# Reshaping a nanobody against an Allobacillus competence protein

A glutamate sits on one strand of our target, a competence protein from Allobacillus (possibly a single domain of it). It shares the site with aspartate-rich loops, scattered hydrophobic side chains and an N-terminal strand. Here we rank a series of variants of a 120-residue nanobody against that surface. All structures and changes in binding are computational predictions, and none is confirmed by experiment.

Target sequence: MTSRSIQKIQHYTINAKTLMICPDVDPHQCLIYEGEDLYLCESTSFDIVDQSCMSRGTTLDGRRQAVKSILENKHKPPIPIDTEKGLIFMPTKIMRDIECAWISYNHLHTVNAHPDDPSISNITFANGITYEALVSKKQLTKQIVMAGHVFGHFKKGSFLG

Starting nanobody: QVQLVESGGGLVQAGGSLRLSCAASGFTFSSNSMAWYRQAPGKQRELVAAIESAGNTIYADFVKGRFTISRGNAKNTVYLQMNSLSVEDTAVYYCATKLPDSDGDSESYWGQGTQVTVSS

In silico complex, binder last:
């Protein structure tokens, strides 16, 4: 068991240490898991991810459209945030849903269903830390497969540019 | 039907303590995170503390070790022990949770709140 103190911030940009962006119980703010740090950002998940995309030259919508052509028009495609560093984030819902969370493909190690409720997953990242996510293992596994296709496409040829 | 019912609020002198309780029903309590929020007049509602099903806890920075969140899964109850209270802690305190639904979405549920008033 761990006990952590969370600090409020107004702005956040996804970086190589970012593990998850999770809407809070009040979804106009998000819990941000970065390495072993935890922040409460006063923005929606859409705004955080979109700003992270725009800081790298395109909008979230633009990146979604580009990835849909790779994935045969799937509705909730994983999004490459930084093609040079290979940062790909997987949405749990359609991206305009205020309850949409974003999970790093790059840092993800294991996903297990919660023993008492299969609608919840225990997600372990490469740093060994486990978090509870409001997404089923089945749903997250679909996202992982798609993210692998996006990652493979990026390694083999031109990707978002 | 999801219900969250807070109790234990009241008037307390600065430096004093209160213990809040939130009785939960209508969902699988032991598998879900629970949180306490507060809202003072004219201010935005803010997270105070949260506790995961596995017992991991999160505290807002302003708590500074004065409050302790805990859960009693056998009684479907989440607690907030508040010590060293000051006037700035005066607010309505809300118990809250976010639950998955059958479609894989989530919904937030809030109690009606309990008033905590700290006098100087």

Each round makes one or more swaps in the best nanobody so far, called the reference. Numbering is sequential along each chain and follows no antibody scheme.

## Round 1: N32R

Q: Asn32, in the nanobody's CDR1 loop, only grazes target Asp117 and Ile120. Does N32R favour or disfavour binding?

A: It is predicted to favour binding, and joins the reference. Arg32 forms a salt bridge with target Glu132 and lies against Ile120 and Leu134. Arginine probably suits this mixed patch, with a long stem for the hydrophobic residues and a positive tip for the acid.

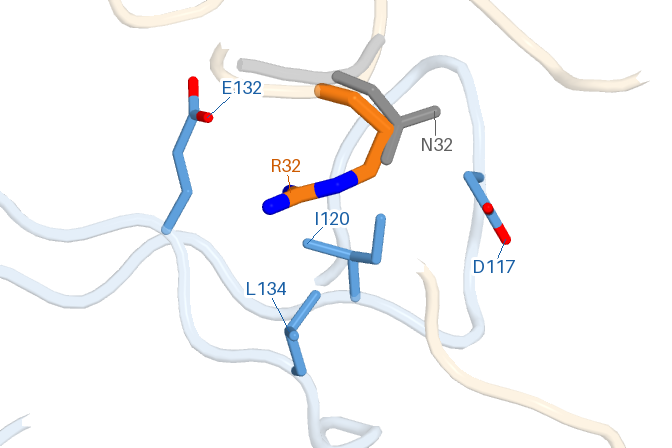
N32R, with the old side chain in gray, the new one in orange, and target Asp117, Ile120, Glu132 and Leu134 in blue. Only one of the repeated predictions is pictured each time, with dashes for its possible hydrogen bonds; the text follows the consensus of the predictions, so the two can differ.

## Round 2: N56I

Q: Asn56 in CDR2 hydrogen-bonds to the backbone of target Thr2. Is the N56I variant a stronger or weaker binder than the reference?

A: Weaker, by prediction. Ile56 merely brushes target Thr2, Arg4 and Thr130. Its side chain cannot hydrogen-bond, which likely accounts for the drop.

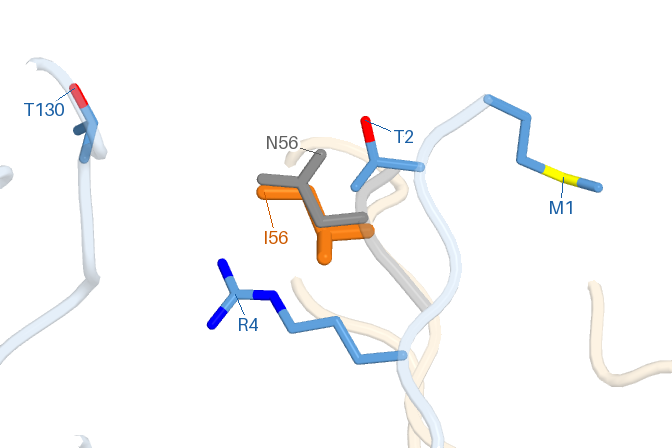
N56I beside target Met1, Thr2, Arg4 and Thr130.

## Round 3: S31Q+K98N+D105Y

Q: Binder Ser31 rests on target His114. In CDR3, Lys98 pairs with target Glu99, bonds to the Pro23 and Asp24 backbone, and touches Val25 and Leu134. Binder Asp105 pairs with target Lys93, close to Asp97. Is S31Q+K98N+D105Y neutral for binding?

A: No, it is predicted to be highly detrimental, and no reliable bound arrangement emerges. Losing the reach and charge of Lys98 is a plausible cause, though the swaps cannot be separated.

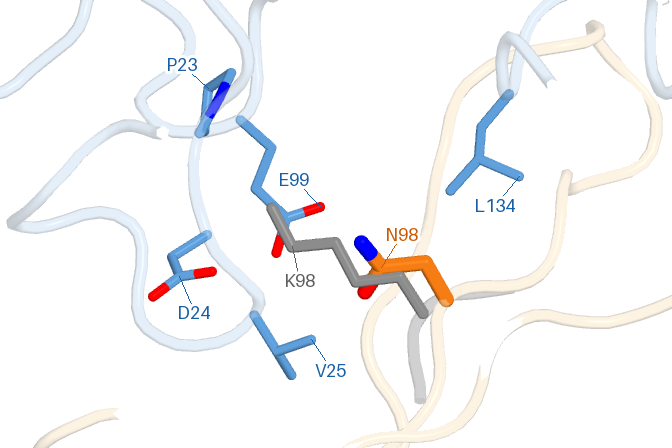
K98N with target Pro23, Asp24, Val25, Glu99 and Leu134.

## Round 4: S30T+G55S+A96R

Q: Binder Ser30 hydrogen-bonds to target Asp116, Gly55 skims target Met1, and Ala96 sits against target Val25. Does S30T+G55S+A96R help or hinder binding?

A: It strongly hinders predicted binding, leaving the nanobody's placement uncertain. Arginine may be too bulky for alanine's spot, but the other swaps could contribute.

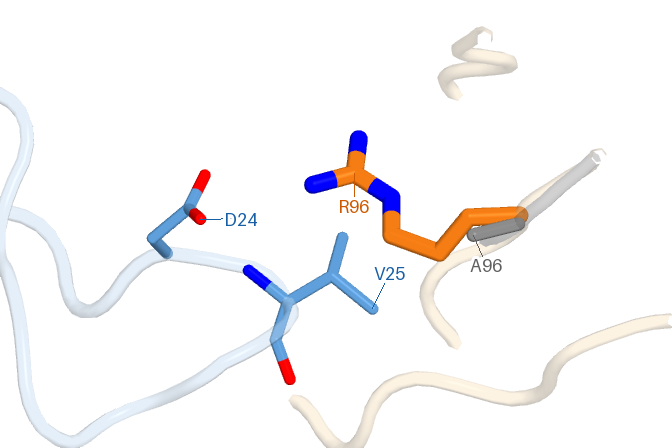
A96R laid onto the earlier design's pose, near target Asp24 and Val25.

## Round 5: G104D

Q: Gly104 in CDR3 hydrogen-bonds through its backbone to target Lys93. Does G104D make a stronger or weaker binder?

A: A much weaker one, as modelled. Asp104 keeps that bond, adds a salt bridge to target Lys76 and touches Gln139, while binder Thr57 loses a bond to the target's Thr2 backbone. These contacts hardly explain so large a fall. Perhaps the loop needs glycine's flexibility.

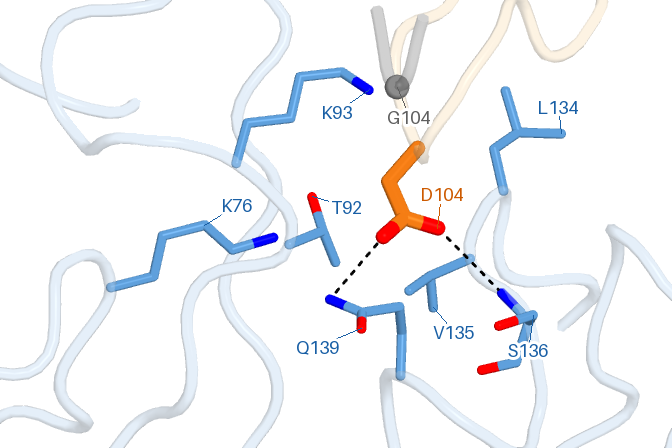
G104D among target residues including Lys76, Lys93 and Gln139.

## Round 6: S31H+Y59H+D105W

Q: Binder Ser31 touches target His114, Tyr59 pairs backbone to backbone with target Arg4 and Ile6, and Asp105 forms a salt bridge with target Lys93. Is S31H+Y59H+D105W a neutral change?

A: No, the computed effect is detrimental. His31 keeps its contact and bonds to target Asp116, His59 preserves the pairing, and Trp105 lies against target Lys93, Ile94 and Asp97. The added packing may not repay the lost salt bridges, both at Lys93 and between binder Arg32 and target Glu132.

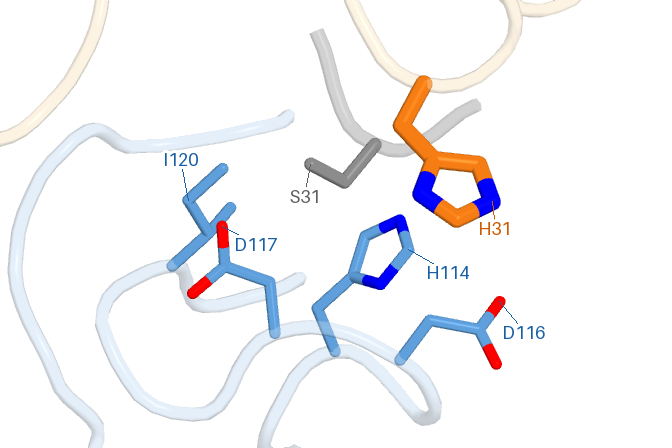
S31H with target His114, Asp116, Asp117 and Ile120.

## Round 7: E52P+N56I+T57R

Q: In CDR2, Glu52 lightly touches target Tyr33, Thr130 and Glu132. Binder Asn56 bonds to target Thr2, and binder Thr57 bonds along target Thr2, Ser3 and Arg4. Does E52P+N56I+T57R favour or disfavour binding?

A: It is predicted to disfavour binding. Pro52 makes little contact, and Ile56 settles against target Ser3, Arg4 and Ile129. Arg57 touches target Met1 but keeps its backbone pairing only with Arg4. Sparser hydrogen bonding along this strand may be responsible.

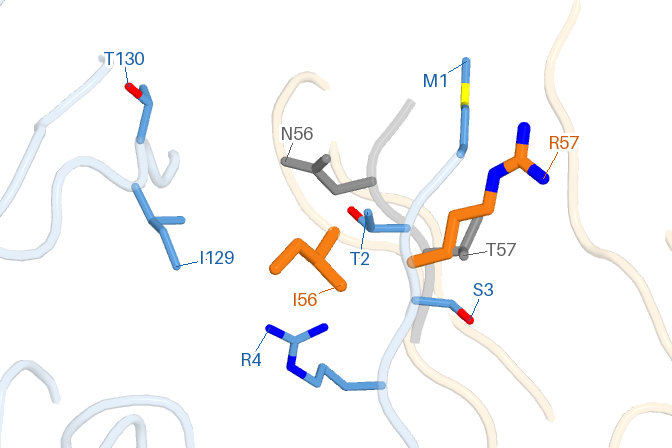
N56I+T57R beside target Met1 to Arg4, Ile129 and Thr130.

## Round 8: S30Y+S31T+S108M

Q: Binder Ser30 bonds to target Asp116, Ser31 meets target His114, and Ser108 touches target Val25 and bonds to its backbone. Is S30Y+S31T+S108M stronger or weaker than the reference?

A: Far weaker in the prediction, with no trustworthy complex to inspect. These spots may need small polar side chains, though no single swap can be blamed.

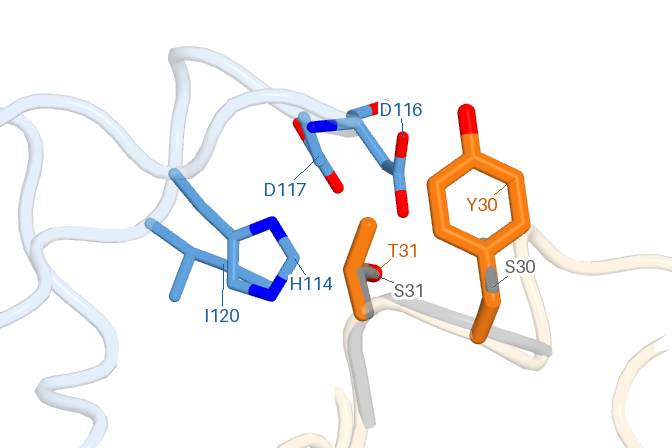
S30Y+S31T laid onto the earlier design's pose, near target His114, Asp116, Asp117 and Ile120.

## Round 9: S106T

Q: Ser106 in CDR3 hydrogen-bonds to target Glu99. Is S106T neutral for binding?

A: No, it is predicted to be beneficial, and the reference becomes N32R+S106T. Thr106 bonds to target Lys93 and rests against Glu99. Threonine keeps a hydroxyl and adds a methyl group, which probably lets it bond and pack at once.

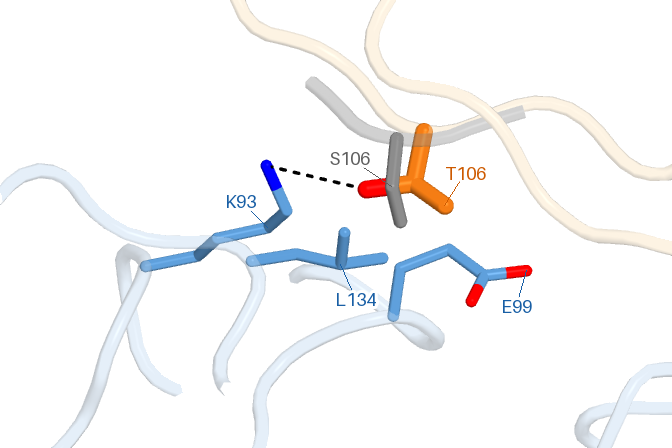
S106T with target Lys93, Glu99 and Leu134.

## Round 10: T97F

Q: Thr97 in CDR3 scarcely reaches target Val25. Does T97F help or hinder binding?

A: It hinders modelled binding. Phe97 makes the same marginal contact, and binder Arg32 gains a salt bridge to target Asp117, so the contacts do not explain the loss.

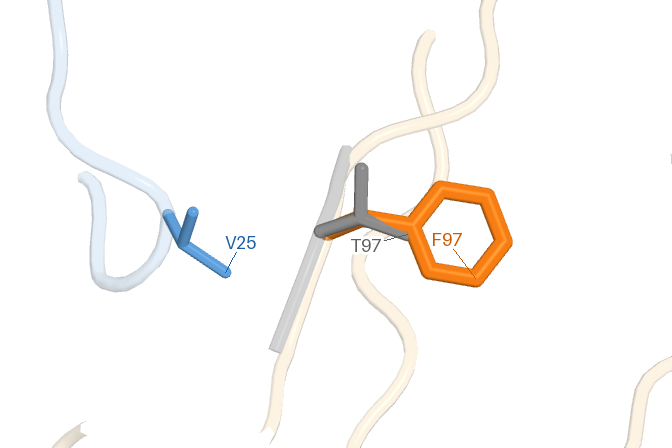
T97F near target Val25.

## Round 11: S31E+S53G+Y59A

Q: Binder Ser31 touches target His114, Ser53 hydrogen-bonds to target His114 and Glu132, and Tyr59 pairs with the target's N-terminal strand. Does S31E+S53G+Y59A strengthen or weaken binding?

A: It is expected to weaken it. Ala59 retains the backbone pairing, but Glu31 makes only glancing contacts and Gly53 has no lasting ones. Binder Arg32 and Ser33 also lose bonds to target Glu132, so a disrupted network there is a likely cause.

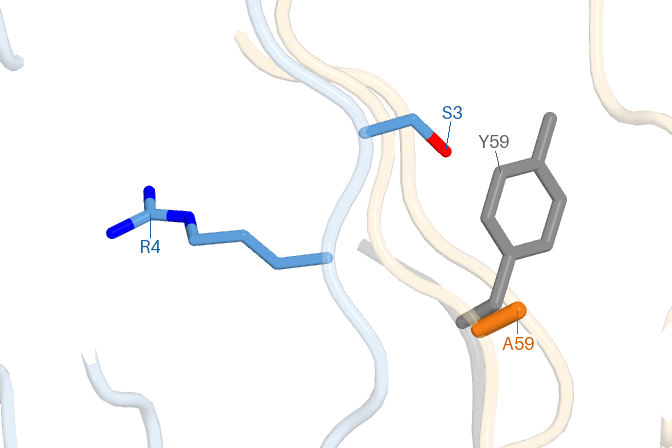
Y59A beside target Ser3 and Arg4.

## Round 12: R32Y

Q: Binder Arg32 pairs with target Glu132 and covers Ile120 and Leu134. Is R32Y a neutral change?

A: No, it is predicted to be detrimental. Tyr32 bonds to target Asp117 and still touches Ile120, but the salt bridge and the Leu134 contact are gone. Together with round 1, this suggests that charge matters here as well as size.

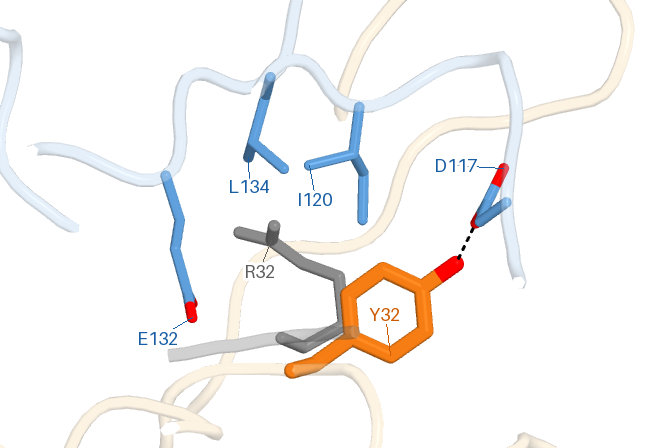
R32Y with target Asp117, Ile120, Glu132 and Leu134.

## Round 13: N56S

Q: In the current reference, Asn56 hydrogen-bonds to target Thr2 and to the backbone of Thr130. Does N56S favour or disfavour binding?

A: It strongly disfavours computed binding. Ser56 holds on to target Thr2 but no longer bonds to Thr130. Since isoleucine also fares worse, this position seems to need both asparagine's polarity and its reach, although the lost bond alone does not explain the size of the drop.

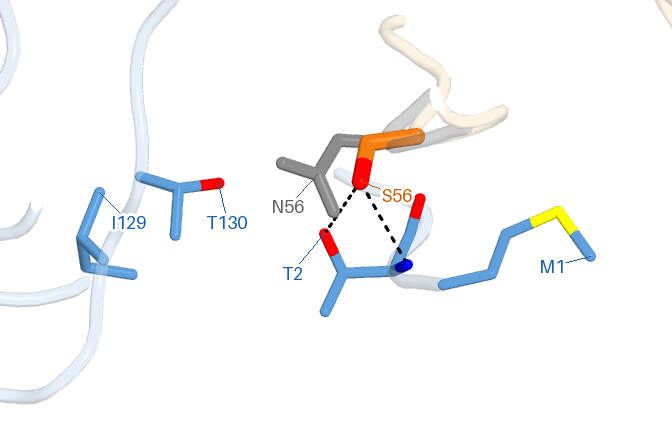
N56S with target Met1, Thr2, Ile129 and Thr130.

## Round 14: S33R+D103S+E107S

Q: Ser33 in CDR1 bonds to target Glu132 through both side chain and backbone, while Asp103 and Glu107 in CDR3 have no consistent target partner. Is S33R+D103S+E107S stronger or weaker than the reference?

A: Stronger, by prediction, and all three swaps carry forward. Arg33 keeps the backbone bond and hydrogen-bonds to the target's Tyr33, though binder Asn56 lets go of target Thr130. The new bond may help, as may shedding negative charge opposite an acidic site, but this round cannot divide the credit.

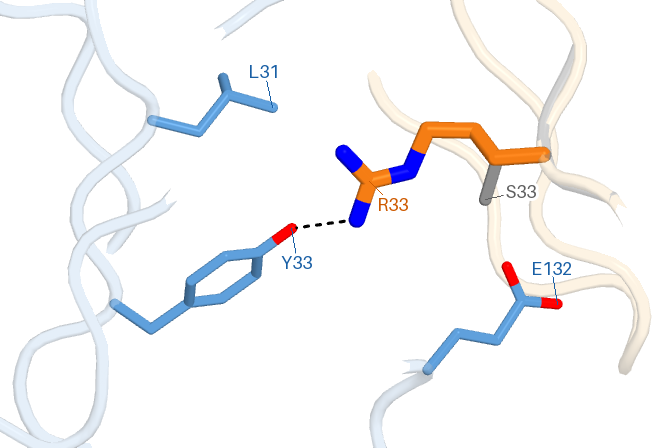
S33R with target Leu31, Tyr33 and Glu132.

## Round 15: T28I

Q: Thr28 in CDR1 leans on target Asp116. Is T28I neutral for binding?

A: Yes, it is predicted to be about neutral, and the reference keeps threonine. Ile28 touches target Asp117 as well, but a hydrophobic side chain probably gains little from charged neighbours.

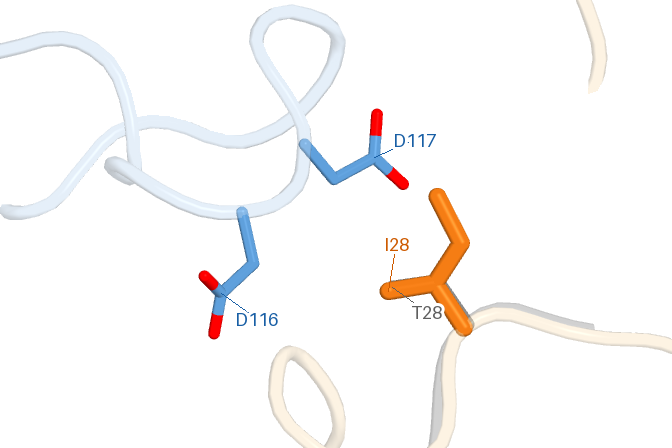
T28I beside target Asp116 and Asp117.

## Round 16: R33H

Q: Binder Arg33 bonds to target Tyr33 and, through its own backbone, to target Glu132. Does R33H help or hinder binding?

A: It greatly hinders predicted binding. His33 loses both bonds and only brushes Glu132, and binder Arg32 loses its salt bridge there. Histidine, shorter and mostly uncharged, seems unable to sustain a network that both serine and arginine support.

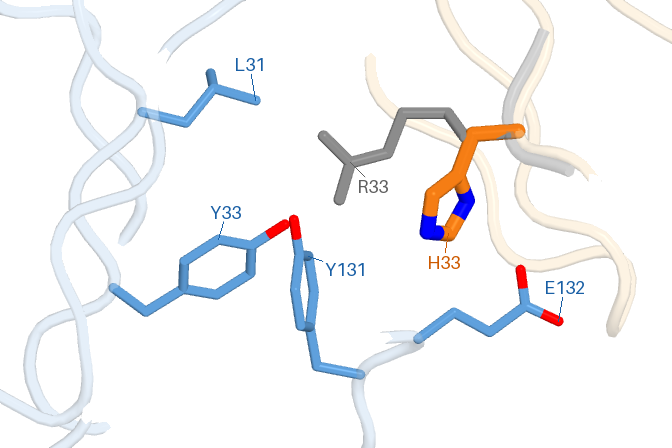
R33H with target Leu31, Tyr33, Tyr131 and Glu132.

## The final design: N32R+S33R+D103S+S106T+E107S

The reference from round 14 is the best of the series. It is predicted to bind far better than the start, with a confidently modelled interface.

Final sequence: QVQLVESGGGLVQAGGSLRLSCAASGFTFSSRRMAWYRQAPGKQRELVAAIESAGNTIYADFVKGRFTISRGNAKNTVYLQMNSLSVEDTAVYYCATKLPDSSGDTSSYWGQGTQVTVSS

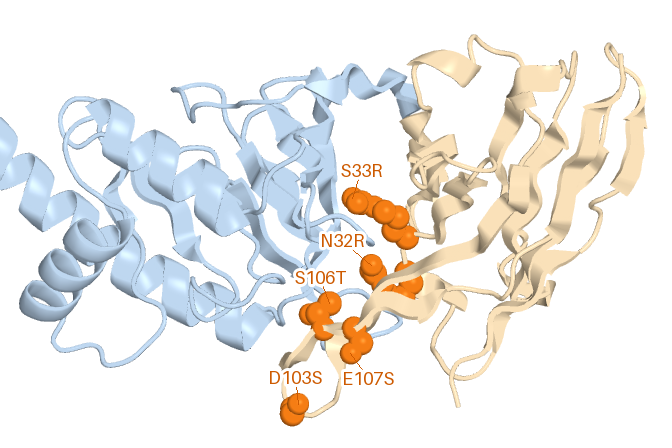
The final complex, with the target in pale blue, the nanobody in pale orange and the side chains that differ from the start as orange spheres.

## What this target wants

Around target Glu132, the predictions favour long, positive side chains supported by small polar ones. Binder Arg32 supplies the salt bridge and covers target Ile120 and Leu134, while binder Arg33 reaches target Tyr33. Serines at binder positions 30, 31 and 53 engage target Asp116, His114 and Glu132.

Along the target's N-terminal strand, they favour backbone pairing through binder Thr57 and Tyr59, with hydrophobic Ile58 against target Ile6 and Leu38. At binder position 56, asparagine outranks both isoleucine and serine.

In CDR3, the preferred design keeps Lys98 paired with target Glu99, and Gly104 and Thr106 beside target Lys93. Binder Tyr37, Ala96, Ser108 and Trp110 gather around target Val25.

The predictions argue against tyrosine at binder position 32, histidine at 33, phenylalanine at 97 and aspartate at 104. Replacing Lys98 or enlarging the small residues facing target Val25 also looks risky, though that evidence comes only from combined swaps. Added contacts are not enough on their own, since several variants gain them and still fall in predicted binding.